# Minibinder design against a MarR family transcriptional regulator

The target is a MarR family transcriptional regulator from a Candidatus Bathyarchaeota archaeon.

Target sequence: MARISVFKGRDARLNKAIFWILAKQGSLTIYDLWRKLRTQRDFAYIPYNTVNRRVRALEEKGYIEKSGERKTKTGFSVKLYQLSARAYLALLLDRINLDDFIEKAPHDSIIAAISAIIFSG

Starting binder sequence: SEKKIDELEKLLDKLEKADGPDAWKILQKIVAVLKEIPDKKISKKEKKRYKKLLKRLFVLMFKLMDKNPSFFSPPSKAPLIAAIFPFVASQQ

The two are predicted to dock like this:
């Protein structure tokens, strides 16, 4: 299968890293995501605004969505972000060996996942 | 079961050529067929074929999502996350 468009081009490395962090952590603020990115050698000096713009671009393309809000100790509200279903499918097709997934994942889980996506609409 | 796998393949052939509302209708039929295929009663030969068709389905679903970004908006991602997470958790 040809590489998926969100994982092509100059932003591919950053998009993959963001997807990976959110897939493992669930929901994060952009600040928390930025801090986690800076623990990686490739992104040790990444500016906050670069991450913010990238998350907003991924949200516009339907890969990231708002998942709630969190209040700080001072009462200030900050947005939480998570991967959409589309982003999880993109990870499956690009970063997970699809043959291995089909072979090893429980059959009923595969069918439930497909059914949930298709009948949501 | 072999009859249902044949039906699945025909529906995938139709899906590959479909777009918009027609694709959605075909996807609904595919899910109905998948639910009727007994996992444990498939011969070894037909299981290999069935798994290839499942792989083909995932590829086609993603291509449809690429063309139609708002087409797939599930109310719950839990079944998808549960199926994928063990493979995500094993990555760096």
């Amino acid at each position: 299968m040809a590489r998926i468009s969100v994982f092509k081009g100059r932003d591919a490395r950053l998009n993959k890293a963001i997807f990976w962090i959110l897939a493992k952590q669930g929901s994060l603020t952009i600040y928390d995501l930025w801090r986690k990115l800076r623990t990686q050698r490739d992104f040790a000096y990444i500016p906050y605004n670069t991450v913010n713009r990238r998350v907003r671009a991924l949200e516009e393309k339907g890969y990231i969505e708002k998942s709630g809000e969190r209040k700080t100790k001072t009462g200030f509200s900050v947005k939480l972000y998570q991967l959409s279903a589309r982003a999880y499918l993109a990870l499956l097709l690009d970063r997970i060996n699809l043959d291995d997934f089909i072979e090893k994942a429980p059959h009923d889980s595969i069918i439930a996942a497909i059914s949930a996506i298709i009948f949501s609409g | 079961s072999e009859k249902k796998i044949d039906e699945l393949e025909k529906l995938l052939d139709k899906l590959e050529k479909a777009d918009g509302p027609d694709a959605w209708k075909i996807l609904q039929k595919i899910v109905a067929v998948l639910k009727e295929i007994p996992d444990k009663k498939i011969s070894k030969k037909e299981k290999k074929r069935y798994k290839k068709l499942l792989k083909r389905l995932f590829v086609l679903m993603f291509k449809l999502m690429d063309k139609n970004p708002s087409f797939f908006s599930p109310p719950s991602k839990a079944p998808l996350i549960a199926a994928i997470f063990p493979f995500v958790a094993s990555q760096q």

All structures and effects on binding described here are computed predictions, not measurements.

## Lys77→Pro

The binder's Lys77, in helix 4, forms a salt bridge with target Glu65 and lies against Ser84 and Ala85. This candidate is predicted to perform on par with the parent sequence (the best design so far), which is retained. Proline only grazes target Tyr88 and Leu92, and the binder shifts position. The salt bridge appears dispensable.

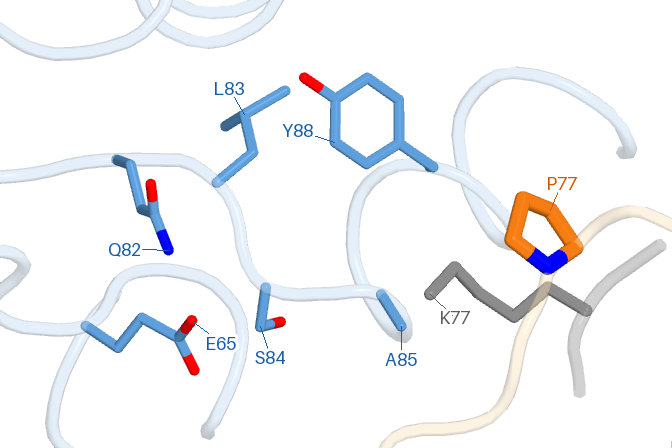
Lys77→Pro near target Glu65, Ser84, Ala85 and Tyr88, with the old side chain gray, the new one orange and target residues blue. The close-ups each come from a single predicted structure, whose polar contacts are dashed; the discussion ignores those that don't recur across predictions.

## Val88→Ile

Further along helix 4, Val88 rests on target Trp20. The Val88→Ile variant should bind as well as the parent sequence, by prediction, and is not adopted. Isoleucine also reaches target Ala23, Tyr88 and Ile96, but the wider contact brings no evident benefit.

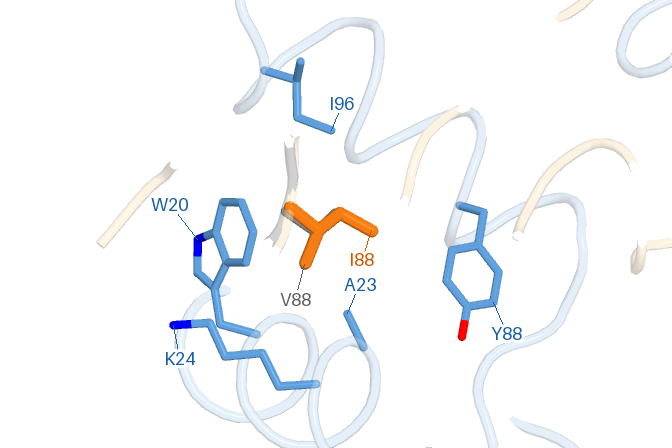
Val88→Ile with target Trp20, Ala23, Tyr88 and Ile96.

## Leu27→Val

Leu27, in binder helix 2, packs against target Ile118. In the model, the Leu27→Val variant seems to bind less strongly than the parent sequence, so leucine stays. Valine still touches Ile118, but binder Val31 loses target Phe119 and binder Leu34 loses Ile114. The shorter side chain may loosen packing along the helix.

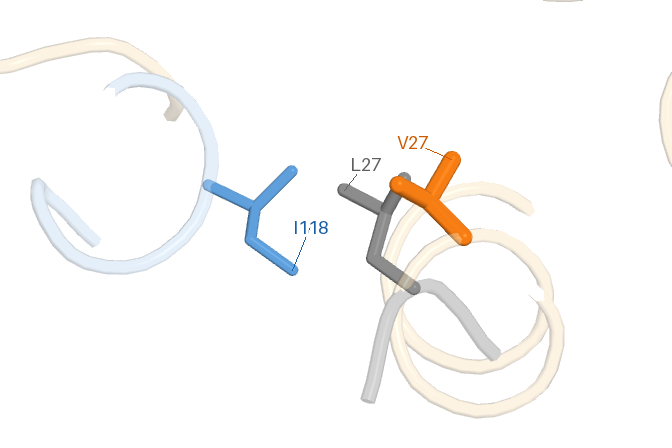
Leu27→Val beside target Ile118.

## Val31→His

One turn along, Val31 contacts target Ile118 and Phe119. With Val31→His, predicted affinity stays about where it was, and the parent sequence stands. Histidine keeps Phe119 and hydrogen-bonds to target Ser115, perhaps offsetting the lost Ile118 contact.

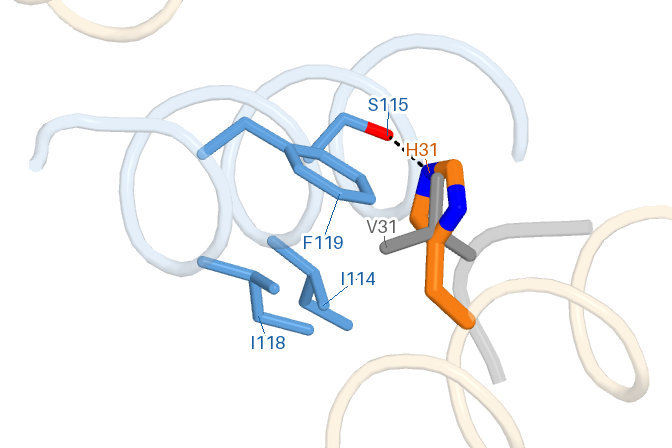
Val31→His with target Ile114, Ser115, Ile118 and Phe119.

## Leu80→Lys

The binder's Leu80, in helix 4, sits among target Ala85, Ala113 and Ile117. Leu80→Lys reduces predicted binding and is dropped. Lysine finds no stable contact, and binder Lys77 loses its salt bridge. A charged group is probably a poor fit for this nonpolar site.

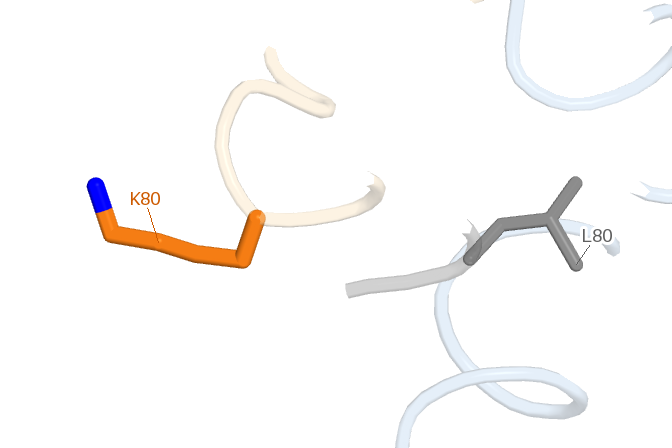
Leu80→Lys, with the old binder overlaid on the new pose and no target residue near enough to draw.

## Val31→Met

This candidate replaces the binder valine that touches target Ile118 and Phe119 with methionine. The computed result is essentially no change in affinity, so valine remains. Methionine lies against target Ile114, Ser115 and Ile118. Taken with histidine, this suggests that position 31 has room for larger side chains but gains little from them.

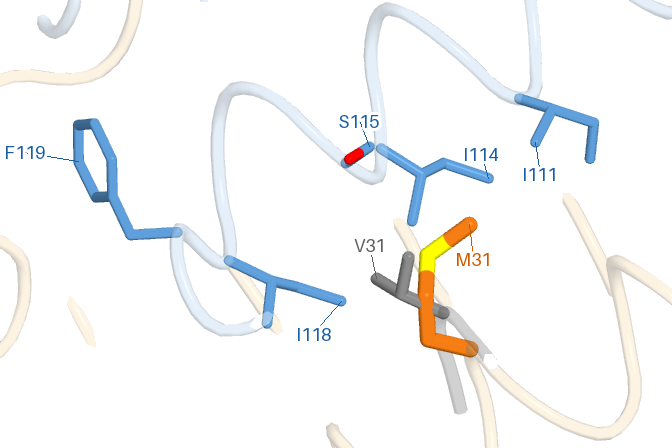
Val31→Met with target Ile114, Ser115, Ile118 and Phe119.

## Asp66→Glu

Asp66, in binder helix 3, forms a salt bridge with target Arg86. Asp66→Glu is predicted to perform on par with the parent sequence and is not kept. The longer glutamate loses the bridge and merely brushes target Tyr63, so this ion pair probably contributes little.

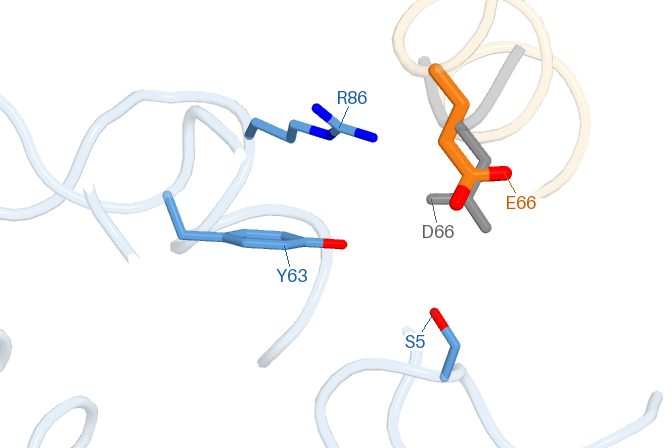
Asp66→Glu with target Ser5, Tyr63 and Arg86.

## Gln92→Glu

The binder's terminal Gln92 makes only glancing contact with target Trp20 and Lys24. The Gln92→Glu variant is expected to bind as well as the parent sequence, which stays in place. Glutamate forms a salt bridge with Lys24, but an ion pair at a presumably mobile chain end may be worth little.

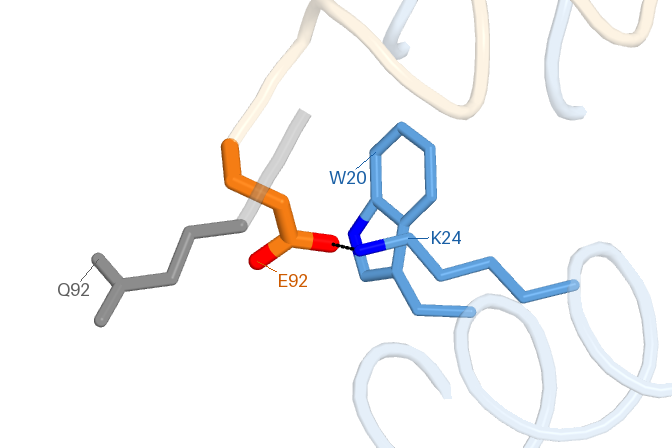
Gln92→Glu with target Trp20 and Lys24.

## Phe62→Tyr

Phe62, in binder helix 3, nestles against target Ile4, Leu89, Ala90 and Leu93. The modelled Phe62→Tyr variant seems to bind more strongly than the parent sequence and takes its place. Tyrosine keeps these contacts and adds a hydrogen bond to target Tyr63. The gain likely comes from giving the hydroxyl a partner without sacrificing the ring's packing.

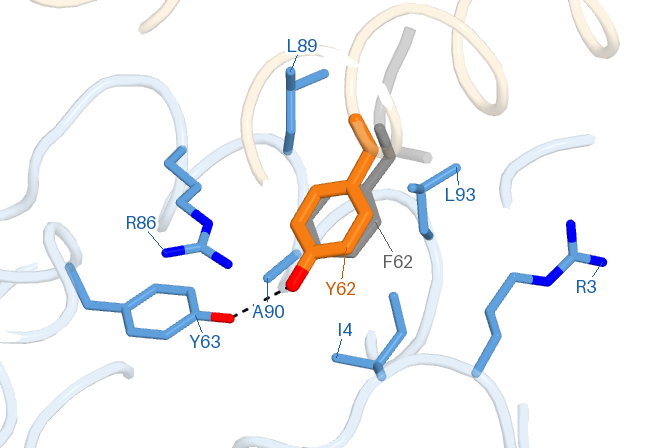
Phe62→Tyr with target Ile4, Tyr63, Leu89, Ala90 and Leu93.

## Leu57→Arg

Also in helix 3, Leu57 packs against target Ile114. With Leu57→Arg, predicted affinity falls sharply, and the mutation is discarded. Arginine still touches Ile114 and hydrogen-bonds to its backbone, but binder Leu27 loses target Ile118, and binder Phe58 loses Leu89 and Ile110 while picking up Ile102. A long, charged side chain probably disturbs this hydrophobic cluster more than the hydrogen bond can repay.

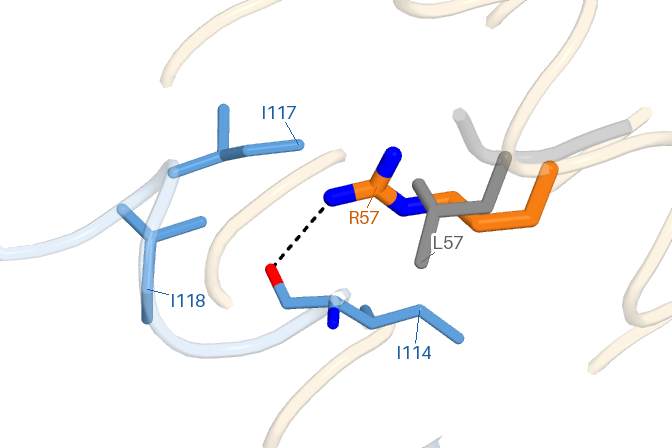
Leu57→Arg with target Ile114, Ile117 and Ile118.

## Leu80→Glu

In the current parent sequence, Leu80 contacts target Ala85, Tyr88, Ala113 and Ile117. Leu80→Glu weakens predicted binding, so leucine is retained. Glutamate holds no lasting contact, and the binder moves on the target. Since lysine also does worse, the cost likely lies in losing nonpolar packing, whatever the sign of the charge.

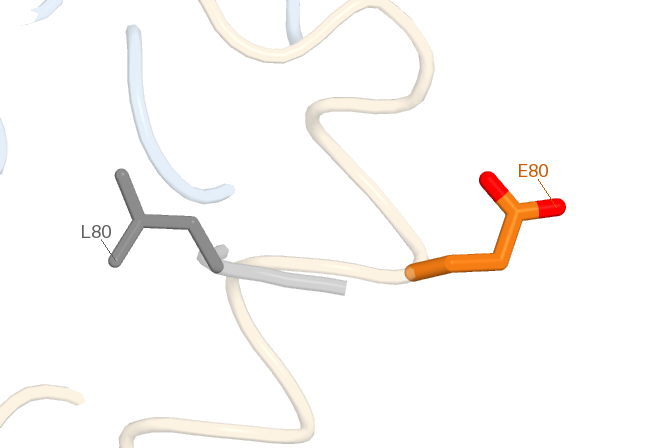
Leu80→Glu, with the old binder overlaid on the new pose and no target residue near enough to draw.

## Phe85→Ala

Phe85, in binder helix 4, only skims target Ala23 and Lys24. Phe85→Ala gives no appreciable change in computed affinity and is not carried forward. Alanine makes no consistent contact, suggesting that the ring adds little to the interface.

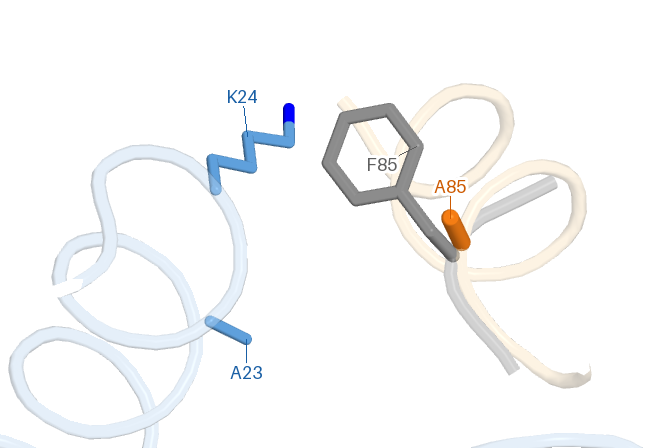
Phe85→Ala near target Ala23 and Lys24.

## Gln91→Asn

Near the end of helix 4, Gln91 leans on target Trp20. Gln91→Asn is predicted to perform better than the parent sequence and joins Tyr62 in the new parent. Asparagine leaves Trp20, settles against target Ile96 and hydrogen-bonds to Asn97 and Asp100. The shorter side chain seems to place its amide well for these polar partners.

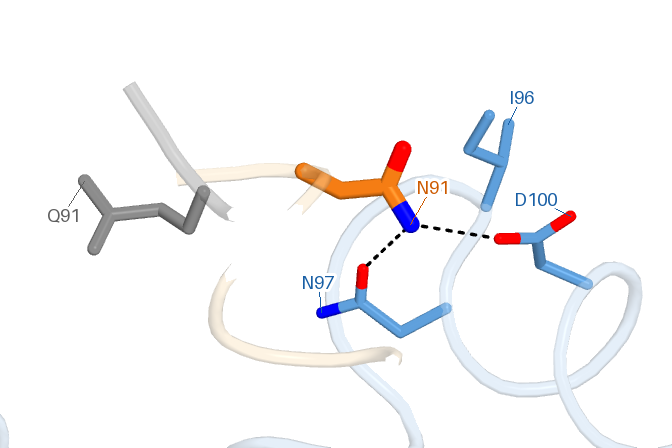
Gln91→Asn with target Ile96, Asn97 and Asp100, the old binder overlaid on the new pose.

## Ile81→Trp

The binder's Ile81, in helix 4, touches target Tyr88. The Ile81→Trp variant should, by prediction, bind more tightly than the parent sequence, and the mutation is carried forward. Tryptophan keeps Tyr88, extends to target Trp20 and Ala23, and hydrogen-bonds to the Ala23 backbone. Its broad ring probably covers surface that isoleucine cannot reach, with the ring NH anchoring it.

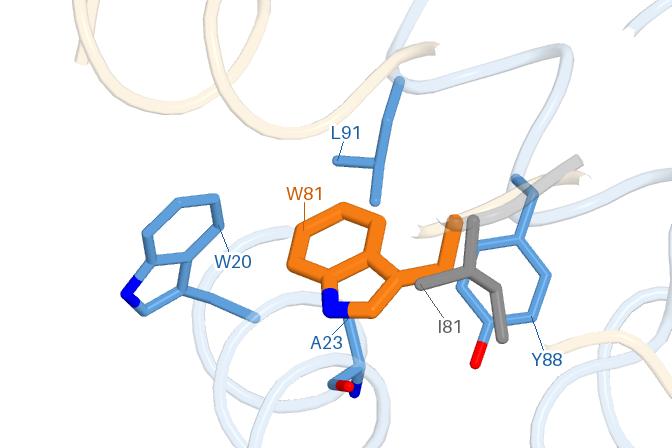
Ile81→Trp with target Trp20, Ala23, Tyr88 and Leu91.

## Pro75→Thr

Pro75, in the binder loop before helix 4, rests on target Phe119. In the model, the Pro75→Thr variant seems to bind less strongly than the parent sequence, so proline stays. Threonine contacts target Ser120 instead, and helix 2 trades contacts with target Ile114 and Ile118 for others with Ile111 and Phe119. Proline's rigidity may help hold the loop in a favorable shape.

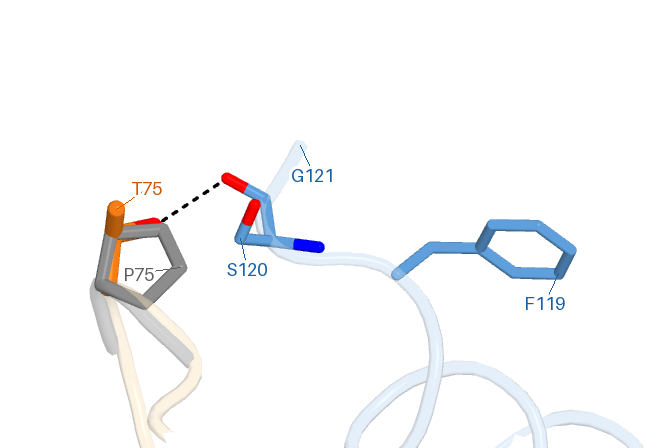
Pro75→Thr with target Phe119, Ser120 and Gly121.

## Ser73→Pro

In the same loop, Ser73 has no persistent target contact in the parent sequence. With Ser73→Pro, predicted affinity drops steeply, and the candidate is set aside. The proline backbone hydrogen-bonds to target Ser120, but binder Pro74 loses Ala85, and helix 2 again slips off Ile114 and Ile118. The contacts alone do not explain so large a loss; a proline directly before Pro74 and Pro75 may distort the loop.

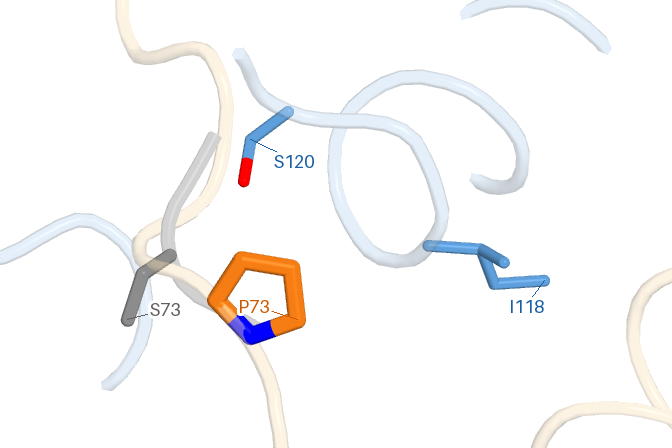
Ser73→Pro with target Ile118 and Ser120, the old binder overlaid on the new pose.

## Leu80→Phe

Here phenylalanine replaces the binder leucine lodged among target Ala85, Tyr88, Ala113 and Ile117. Leu80→Phe greatly reduces predicted binding and is not adopted. The ring gains target Leu92 and Ala116 but loses Ala85, as does binder Pro74, and helix 2 gives up contacts with Ile114 and Ile118. Alongside the charged variants, this suggests a site that needs both nonpolar character and a leucine-like shape.

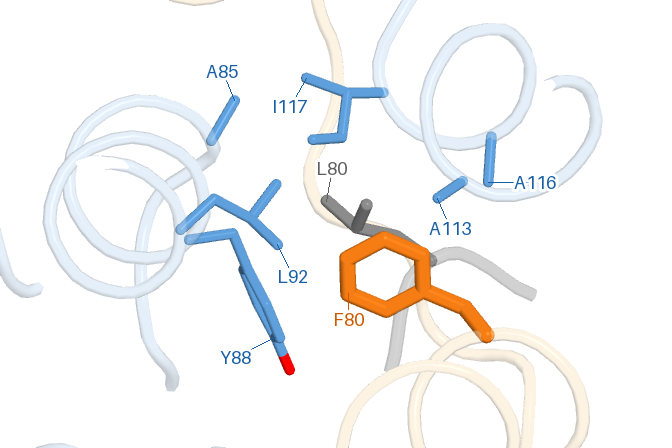
Leu80→Phe with target Ala85, Tyr88, Leu92, Ala113, Ala116 and Ile117.

## Final design

The best design carries Phe62→Tyr/Ile81→Trp/Gln91→Asn. It is predicted to bind far better than the starting binder, with a confidently modelled interface.

Final binder sequence: SEKKIDELEKLLDKLEKADGPDAWKILQKIVAVLKEIPDKKISKKEKKRYKKLLKRLFVLMYKLMDKNPSFFSPPSKAPLWAAIFPFVASNQ

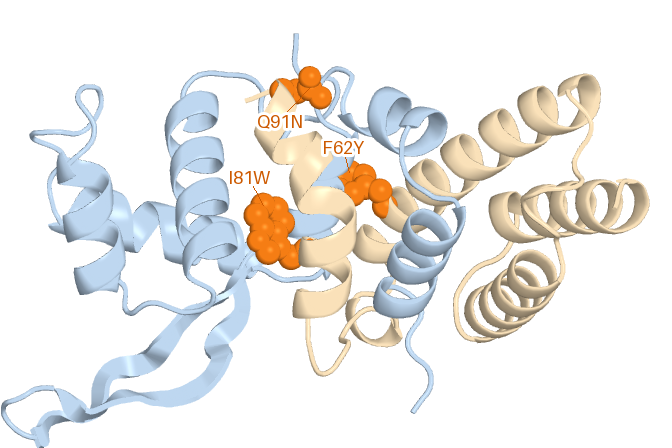
The final complex, with the target pale blue, the binder pale orange and the side chains that differ from the start as orange spheres.

## What the predictions favor

The predictions favor a hydrophobic center, with leucines at binder positions 27, 57 and 80 against target Ile118, Ile114 and the site around Ala85, Ala113 and Ile117. Binder Phe58, Met61 and Ile84 also pack into this surface, though they are untested.

Around that center, the favored side chains combine packing with hydrogen bonding: Tyr62 toward target Tyr63, Trp81 against target Trp20, Ala23 and Tyr88, and Asn91 beside target Ile96 and Asn97. Binder positions 31, 66, 77, 85, 88 and 92 tolerate the mutations tried, and individual salt bridges appear to matter little.

The predictions argue against arginine at binder position 57, a charge or a bulky ring at 80, and shortening Leu27 to valine. They also favor leaving Ser73 and Pro75 in place, since adding or removing a proline at these loop positions lowers predicted binding.